The binder covers a patch of a bacterial Stage 0 sporulation protein A homolog made up of two helices, a short strand and neighboring loops. This surface mixes aliphatic and aromatic side chains with charged and polar groups.

Target sequence: MKNDTNSLIIIVEDSPEDYDTTIRAFKKVGMNNKVIRFEMGDECLDYLFGRGKFEGEKILFPGLILLDLNLPGIDGREVLKIIKSDLNLKKIPVVVLTTSNDIRDIEKCYQLGANSYIQKPVGFEGFINAIIKLKEYWFEISILPKAP

Starting binder sequence: SMTFSEQIRYILQAGFSEKELKKLMAALKETYYASDEDGPKLKATVEKDGKEVVFEANKKEAKILMMAALGEVLSQ

Predicted starting complex, target first:
């Protein structure tokens, strides 16, 4: 399925500095997507499942989630597991942001179903390049498998 | 021959160029379509620094290896 240029992007990030860096990178590369930010993983889950303060609201389905693993409250790895275990939500592409440099952590994220991984801190230039590449390759990878 | 976990780690650590990663993703895509979810592994052969490297994967593993290769593209 083809995403249009107005697909919703959810960013789950508790650091205002890292969020600001991400938004500035989006502007630099010309991404004008609508963004919803959550500072807490459980609030993101409530939005996605239409529960809590989002009960009864029309939920705009995201085309991409940028998920920081280091969140206050519920662990970002648990958020990833919950999303990828649900029949409806597992189709949402999730790119994980983390400070971990342990290869085993990266391997586990892919096994949980993460669509990609970006290690923090990434300099502003590095993050711009990552977003450019995400646009270039995203739809080729995220539509696998293609219907026969 | 590398185990599945060793193949992931190799992709993450070997320093593949973007050009090499594109070829790896293409080879793994072919393996993905030619294989079964938990079936026998098929070979995907690519070059790294001019030397032949062989990956082995069934359909499930090929998808994960492609995602790891994409992550390396995003990290460059």
């Amino acid at each position: 399925m083809k995403n249009d240029t107005n697909s919703l992007i959810i960013i789950v990030e508790d650091s205002p500095e890292d969020y600001d860096t991400t938004i500035r990178a989006f502007k630099k590369v010309g991404m004008n997507n609508k963004v919803i930010r959550f500072e807490m993983g459980d609030e993101c889950l409530d939005y996605l499942f239409g529960r809590g303060k989002f009960e009864g609201e029309k939920i705009l389905f995201p085309g991409l989630i940028l998920l920081d693993l280091n969140l206050p409250g519920i662990d970002g790895r648990e958020v990833l597991k919950i999303i990828k275990s649900d029949l409806n939500l597992k189709k949402i592409p999730v790119v994980v942001l983390t400070t971990s440099n342990d290869i085993r952590d990266i391997e586990k994220c892919y096994q949980l179903g993460a669509n990609s991984y970006i290690q923090k801190p990434v300099g502003f230039e590095g993050f711009i390049n990552a977003i450019i590449k995400l646009k270039e390759y995203w739809f080729e990878i995220s539509i696998l498998p293609k219907a026969p | 021959s590398m185990t599945f976990s060793e193949q992931i780690r190799y992709i993450l650590q070997a320093g593949f160029s973007e050009k090499e990663l594109k070829k790896l993703m293409a080879a793994l895509k072919e393996t993905y379509y030619a294989s079964d979810e938990d079936g026998p592994k098929l070979k995907a052969t690519v070059e790294k620094d001019g030397k032949e490297v062989v990956f082995e994967a069934n359909k499930k593993e090929a998808k994960i290896l492609m995602m790891a290769a994409l992550g390396e593209v995003l990290s460059q």

The binder is a 76-residue miniprotein, so residues numbered above 100 always belong to the target. All structures and binding outcomes here are computed rather than measured. Each round makes a mutation in the parent sequence, the best design up to that point.

## Round 1: L70I

Leu70, in binder helix 3, rests against the target's Tyr137 and Ile141. Is L70I predicted to improve binding?

No, it is roughly neutral, and the parent sequence stays. Ile70 keeps Ile141 and trades Tyr137 for Glu140. The two isomers probably bury a similar amount of nonpolar surface.

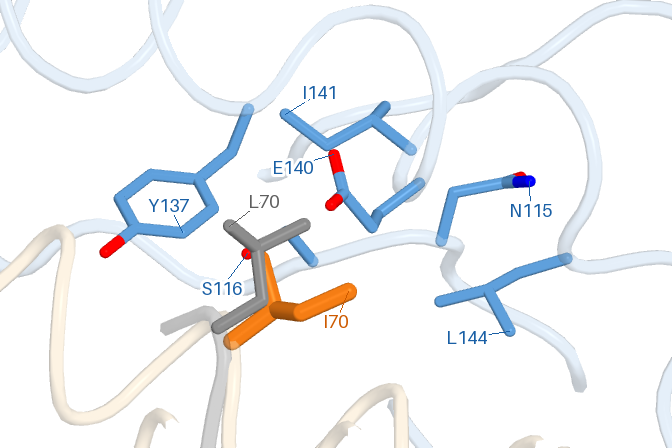
L70I, with the old side chain in gray, the new one in orange, and target residues including Tyr137, Glu140 and Ile141 in blue. Dashes in these pictures mark polar contacts in a single prediction; only those that persist from model to model count as bonds in the text.

## Round 2: L12M

Leu12, in binder helix 1, contacts the target's Ile103 and Ile106. Does L12M give better predicted affinity than the parent sequence has?

No, about equal affinity, so leucine stays. Met12 meets the same isoleucines, while binder Gln76 gains a backbone hydrogen bond to Asn129. Either hydrophobic side chain seems to serve here.

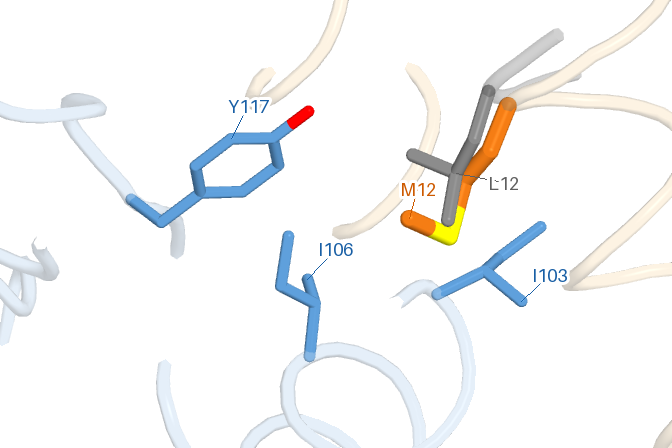
L12M beside target Ile103, Ile106 and Tyr117.

## Round 3: Y33V

Tyr33, in binder helix 2, only grazes the target's Lys146. What does Y33V do to predicted affinity?

Nothing meaningful, and it is not kept. Val33 has no consistent target contact, and elsewhere binder Arg9 comes near the like-charged Arg104. The tyrosine apparently contributes little in this parent sequence.

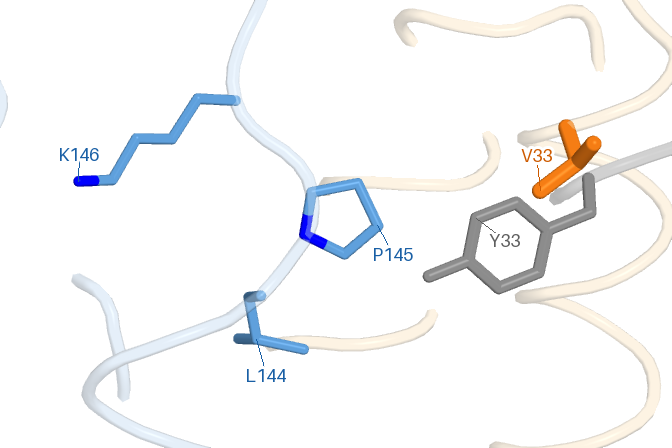
Y33V with target Leu144, Pro145 and Lys146.

## Round 4: L12H

L12H puts a polar ring where binder Leu12 meets Ile103 and Ile106. Does it improve modelled binding?

No, it is roughly neutral and is set aside. His12 touches Ile103 and Tyr117 and hydrogen-bonds to the latter, while other contacts come and go across the interface. The new bond may offset the loss of leucine's hydrophobic packing.

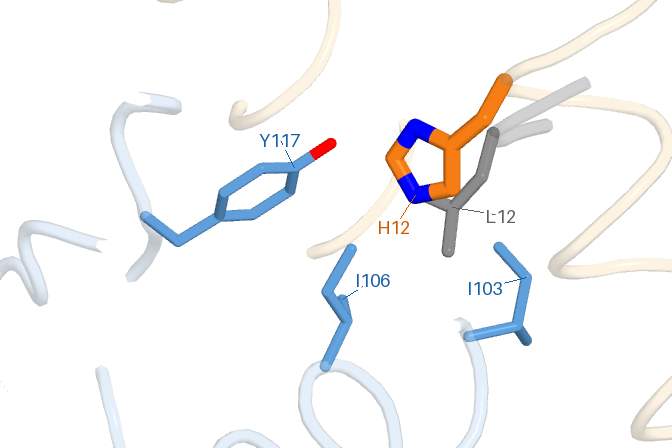
L12H near target Ile103, Ile106 and Tyr117.

## Round 5: M66I

Met66, in binder helix 3, lies against Leu144 in a target loop. Does M66I give better computed affinity than the parent sequence has?

No, about the same, so the parent sequence stands. Ile66 still contacts Leu144, binder Tyr32 joins it there, and binder Lys29 forms a salt bridge with Glu140. The contacts do not explain why these additions bring no benefit.

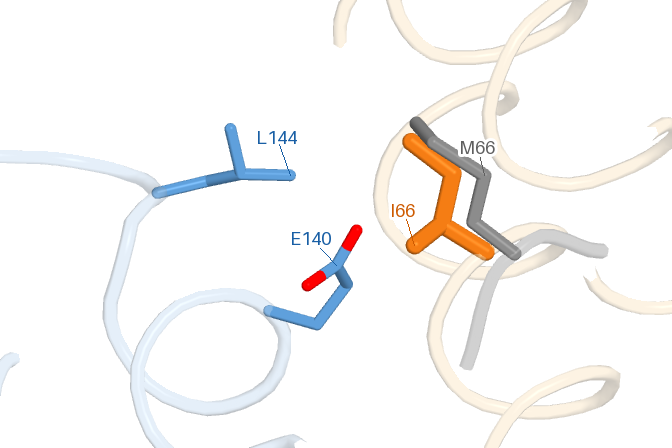
M66I with target Glu140 and Leu144.

## Round 6: M66H

M66H replaces the same methionine beside Leu144 with a flat ring. What does it do to predicted affinity?

It raises it, and M66H is carried forward. His66 keeps the Leu144 contact, binder Tyr32 gains one, and binder Tyr33 settles against Pro145 and Ala147. Binder Lys22 and Leu74 lose contact with Tyr137 and Leu134, respectively. Because isoleucine also brings in Tyr32, the advantage may lie in how the ring helps seat the target loop against Tyr33.

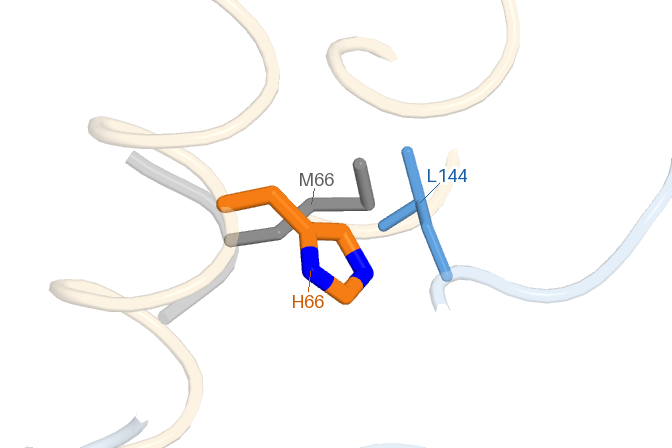
M66H beside target Leu144.

## Round 7: L12H

With His66 in place, binder Leu12 still leans on Ile103 and Ile106. Is L12H predicted to improve binding in this background?

No, it makes it worse, and leucine stays. His12 touches both isoleucines and again hydrogen-bonds to Tyr117. Binder Glu18 and Lys22 gain contacts with Tyr137, but Glu18 nears the like-charged Glu136, Gln13 leaves Ile103, and Tyr33 leaves Lys146 and Ala147. The weakened loop contacts may be why a previously neutral mutation now carries a cost.

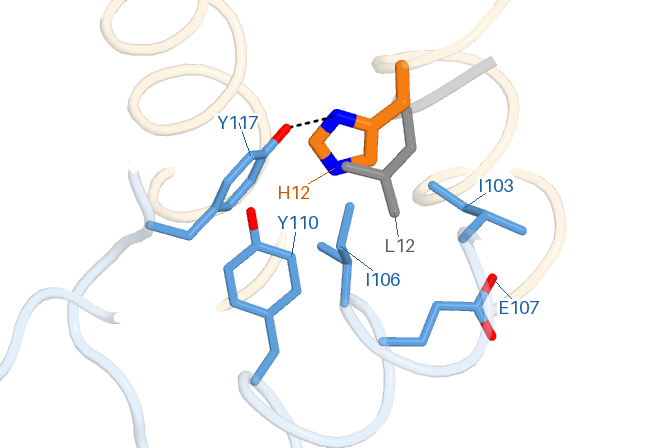
L12H among target Ile103, Ile106, Glu107, Tyr110 and Tyr117.

## Round 8: Q76E

Gln76, at the binder's C terminus, brushes the target's Lys133. Does Q76E give better predicted affinity than the parent sequence has?

No, about equal affinity, and it is not adopted. Glu76 makes a backbone hydrogen bond to Lys133 but no salt bridge. A chain end is probably too mobile and solvated to profit from the opposite charge nearby.

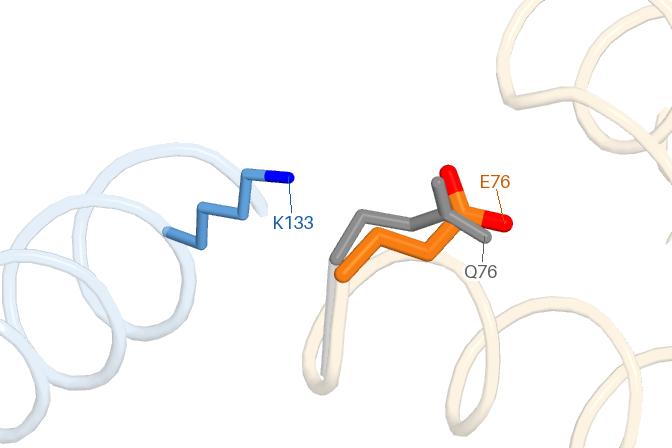
Q76E next to target Lys133.

## Round 9: S75N

Ser75, at the end of binder helix 3, makes only glancing contact with the target strand at Tyr117, Ile118 and Gln119. What does S75N do to modelled affinity?

It raises it, and S75N joins the parent sequence. Asn75 hydrogen-bonds to the backbone of Tyr117 and Gln119. Its amide reaches farther than serine's hydroxyl and has separate donor and acceptor groups, which likely suits the strand's backbone.

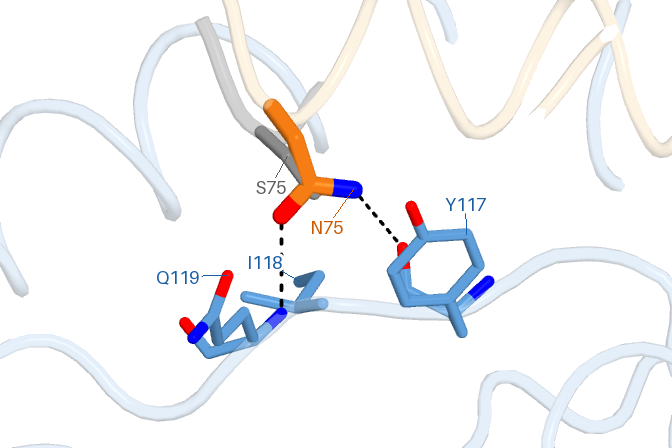
S75N alongside target Tyr117, Ile118 and Gln119.

## Round 10: E18K

Glu18, in binder helix 2, forms a salt bridge with the target's Lys133. Does E18K improve predicted binding?

No, it worsens it, so glutamate stays. Lys18 merely skims Tyr137, although binder Gln76 gains a backbone hydrogen bond to Lys133. Reversing the charge removes the salt bridge, the likely source of the penalty.

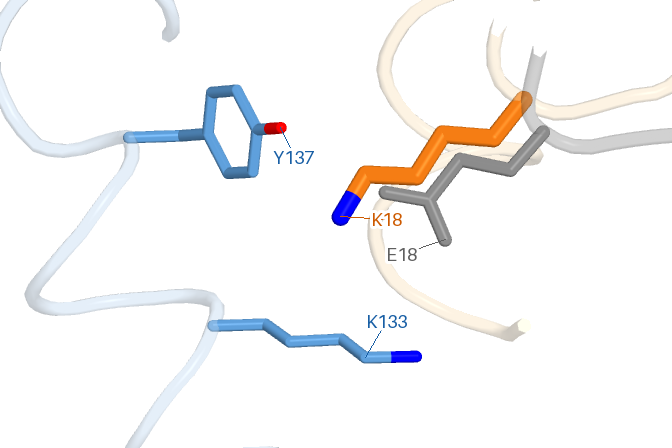
E18K with target Lys133 and Tyr137.

## Round 11: L74Q

Leu74, in binder helix 3, nestles among the target's Lys133, Tyr137 and Ile141. Does L74Q give better computed affinity than the parent sequence has?

No, far poorer, and it is dropped. Gln74 hydrogen-bonds to Ser116 but keeps only Tyr137 of its former partners, and binder Asn75 loses its bond to Gln119. The polar contact seems a poor substitute for leucine's nonpolar bulk.

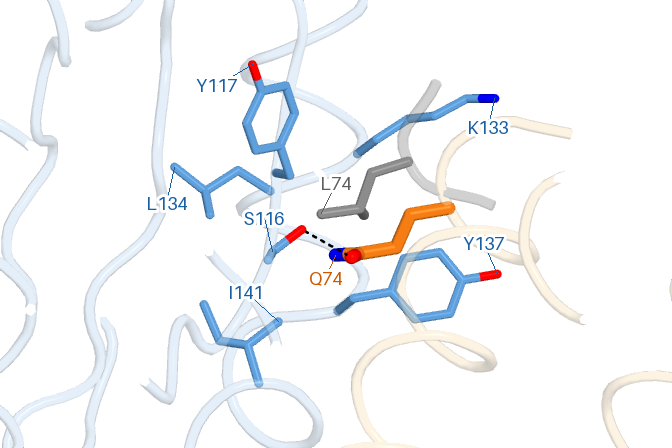
L74Q among target Ser116, Lys133, Tyr137 and Ile141.

## Round 12: R9P

Arg9, in binder helix 1, lies along the target's Glu107 and forms a salt bridge with it. What does R9P do to predicted affinity?

It lowers it sharply, so arginine stays. Pro9 still touches Glu107, but the salt bridge disappears, as does binder Ser5's hydrogen bond to that glutamate. Farther off, Leu74 loses Ile141. Proline lacks a backbone NH, so it may distort the helix as well as remove the charge.

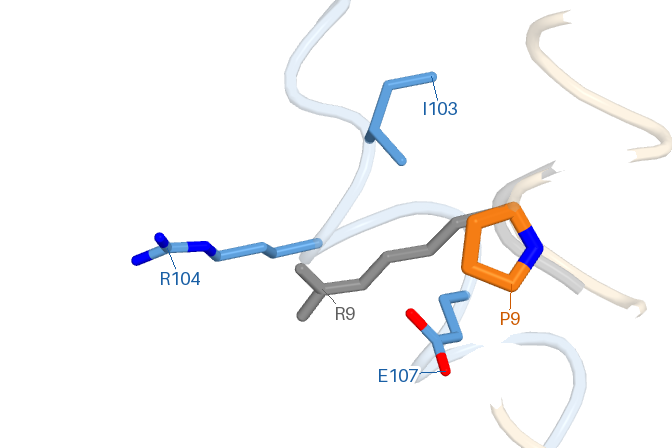
R9P facing target Ile103, Arg104 and Glu107.

## Round 13: A68V

Ala68, in binder helix 3, sits against the target's Tyr110. Does A68V improve modelled binding?

Yes, and A68V is carried forward. Val68 keeps the Tyr110 contact, and binder Phe4 now reaches Gln111. The extra methyl groups plausibly fill space beside the tyrosine and may adjust how helix 1 meets the target.

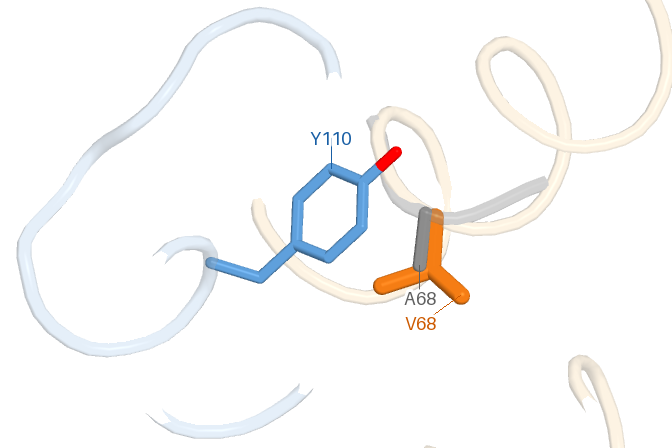
A68V beside target Tyr110.

## Round 14: I8H

Ile8, in binder helix 1, presses against the target's Glu107 and Gln111. Does I8H give better predicted affinity than the parent sequence has?

No, much poorer, and isoleucine stays. The variant cannot be placed reliably on the target, so its contacts are unknown. A polar ring may fit badly where a branched aliphatic side chain lies between binder and target helices.

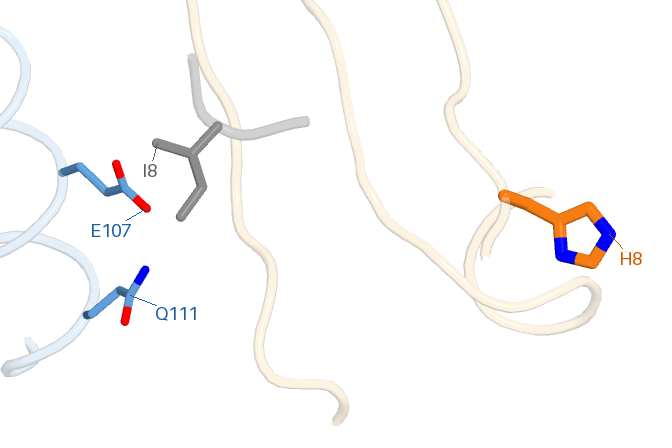
I8H laid onto the parent sequence's pose, with target Glu107 and Gln111.

## Round 15: L74Q

In the parent sequence carrying Val68, binder Leu74 contacts Ile118 as well as Lys133, Tyr137 and Ile141. What does L74Q do to computed affinity here?

It lowers it and is again dropped. Gln74 exchanges all that packing for a hydrogen bond to Ser116. The binder shifts, rearranging helix 2's contacts with the target loop and separating Phe4 from Gln111. Lost hydrophobic contact is again the likely cause.

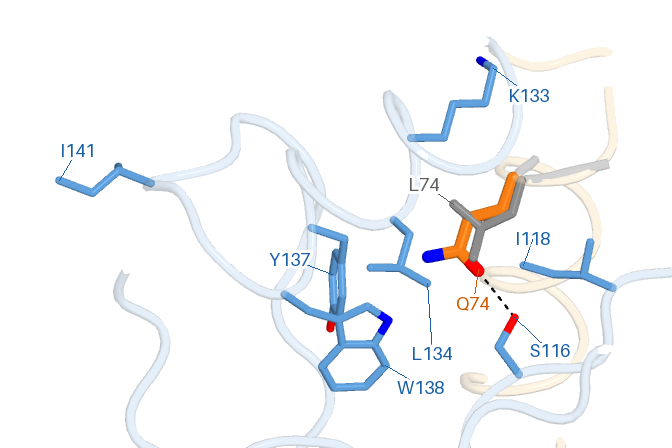
L74Q with target Ser116, Ile118, Lys133, Tyr137 and Ile141.

## Round 16: L74V

L74V shortens the same binder leucine, which spans Ile118, Lys133, Tyr137 and Ile141, while keeping it nonpolar. Is it predicted to improve binding?

No, it makes it worse, and leucine stays. Val74 reaches only Ile118 and Lys133, and binder Val73 loses its backbone hydrogen bond to Lys133. This site appears to need length as well as hydrophobicity.

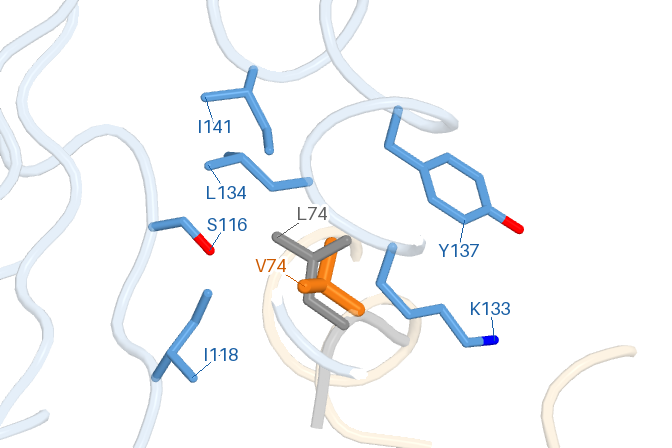
L74V among target Ile118, Lys133, Tyr137 and Ile141.

## Round 17: Y32L

Tyr32, in binder helix 2, rests on the target's Leu144. Does Y32L give better modelled affinity than the parent sequence has?

No, far poorer, so tyrosine stays. Leu32 finds no stable partner on the target. Binder Lys29 loses Pro145, and Tyr33 loses both its hydrogen bond to the Pro145 backbone and its packing against Lys146. The large ring probably holds the loop where these neighbors can engage it.

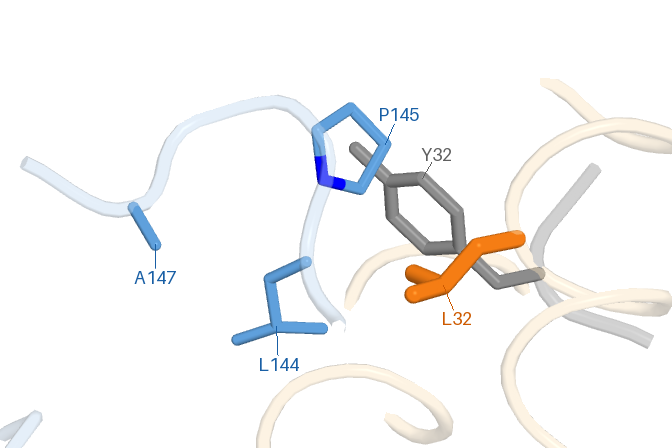
Y32L near target Leu144, Pro145 and Ala147.

## Round 18: F4S

Phe4, in binder helix 1, contacts the target's Gln111. What does F4S do to predicted affinity?

It lowers it greatly, and phenylalanine stays. No trustworthy bound arrangement emerges, so contacts cannot explain the result. The ring may help position helix 1, a job a small polar serine would do poorly.

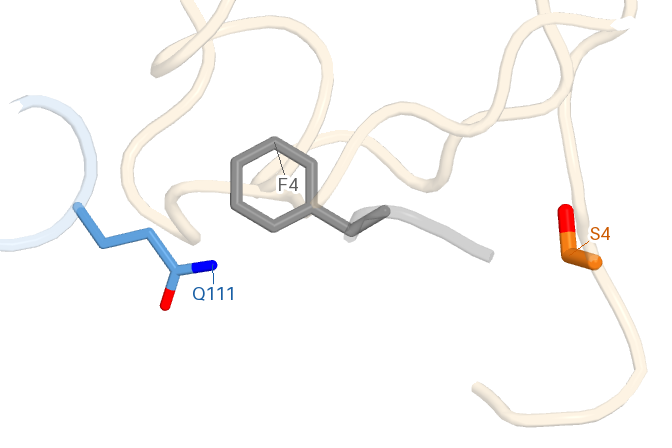
F4S laid onto the parent sequence's pose, with target Gln111.

## Round 19: S5V

Ser5, in binder helix 1, hydrogen-bonds to the target's Glu107. Does S5V improve computed binding?

No, it weakens it, and serine stays. Val5 only grazes Glu107 and Gln111, and binder Phe4 and Ile8 both lose Gln111. Valine has no hydroxyl to offer, and its branching may nudge the helix away.

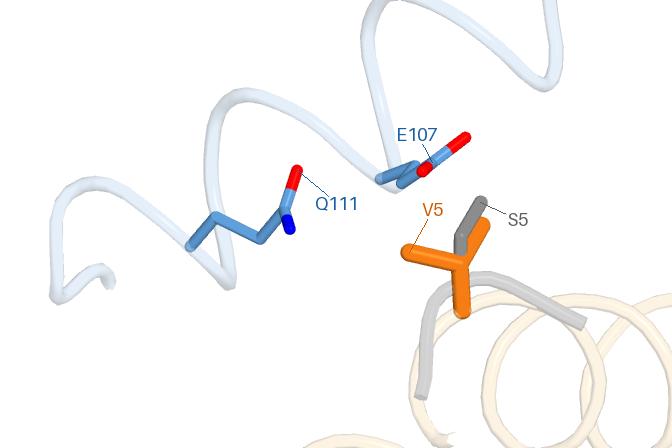
S5V beside target Glu107 and Gln111.

## The best design and what the target wants

The best design carries M66H/A68V/S75N and is predicted to bind far better than the starting sequence, with a confidently modelled interface.

Final binder sequence: SMTFSEQIRYILQAGFSEKELKKLMAALKETYYASDEDGPKLKATVEKDGKEVVFEANKKEAKILHMVALGEVLNQ

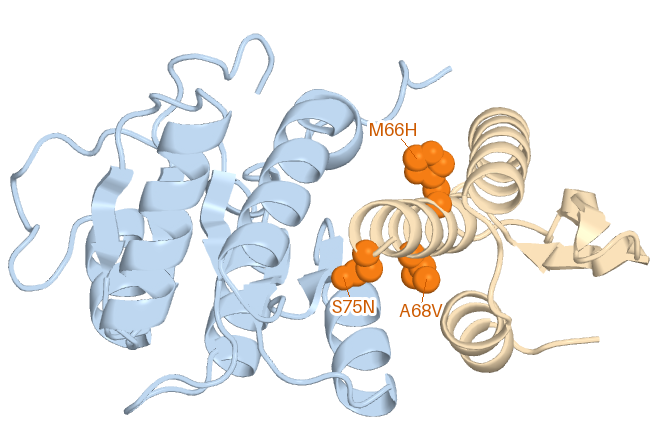
The whole final complex, with the target in pale blue, the binder in pale orange, and the M66H/A68V/S75N side chains as orange spheres.

Along the target helix from Ile103 to Gln111, the predictions favor hydrophobic binder residues Phe4, Ile8 and Leu12, with valine preferred to alanine at position 68 against Tyr110. The target's Glu107 is well served by a hydroxyl at binder position 5 and arginine at position 9.

At the target's strand and other helix, they favor a full-length leucine at binder position 74, asparagine at 75 to bond with the strand backbone, and glutamate over lysine at 18. At the loop from Leu144 to Ala147, they favor rings: binder His66 and Tyr32, with Tyr33 adding contacts. Methionine at 12, valine at 33, isoleucine at 70 and glutamate at 76 appear tolerated, though only in the backgrounds where they are tried.

The predictions argue against proline at binder position 9, valine at 5, polar replacements at 4, 8 or 74, smaller side chains at 32 or 74, and histidine at 12 once His66 is present. On this surface, they favor adding a hydrogen bond where it costs no hydrophobic packing.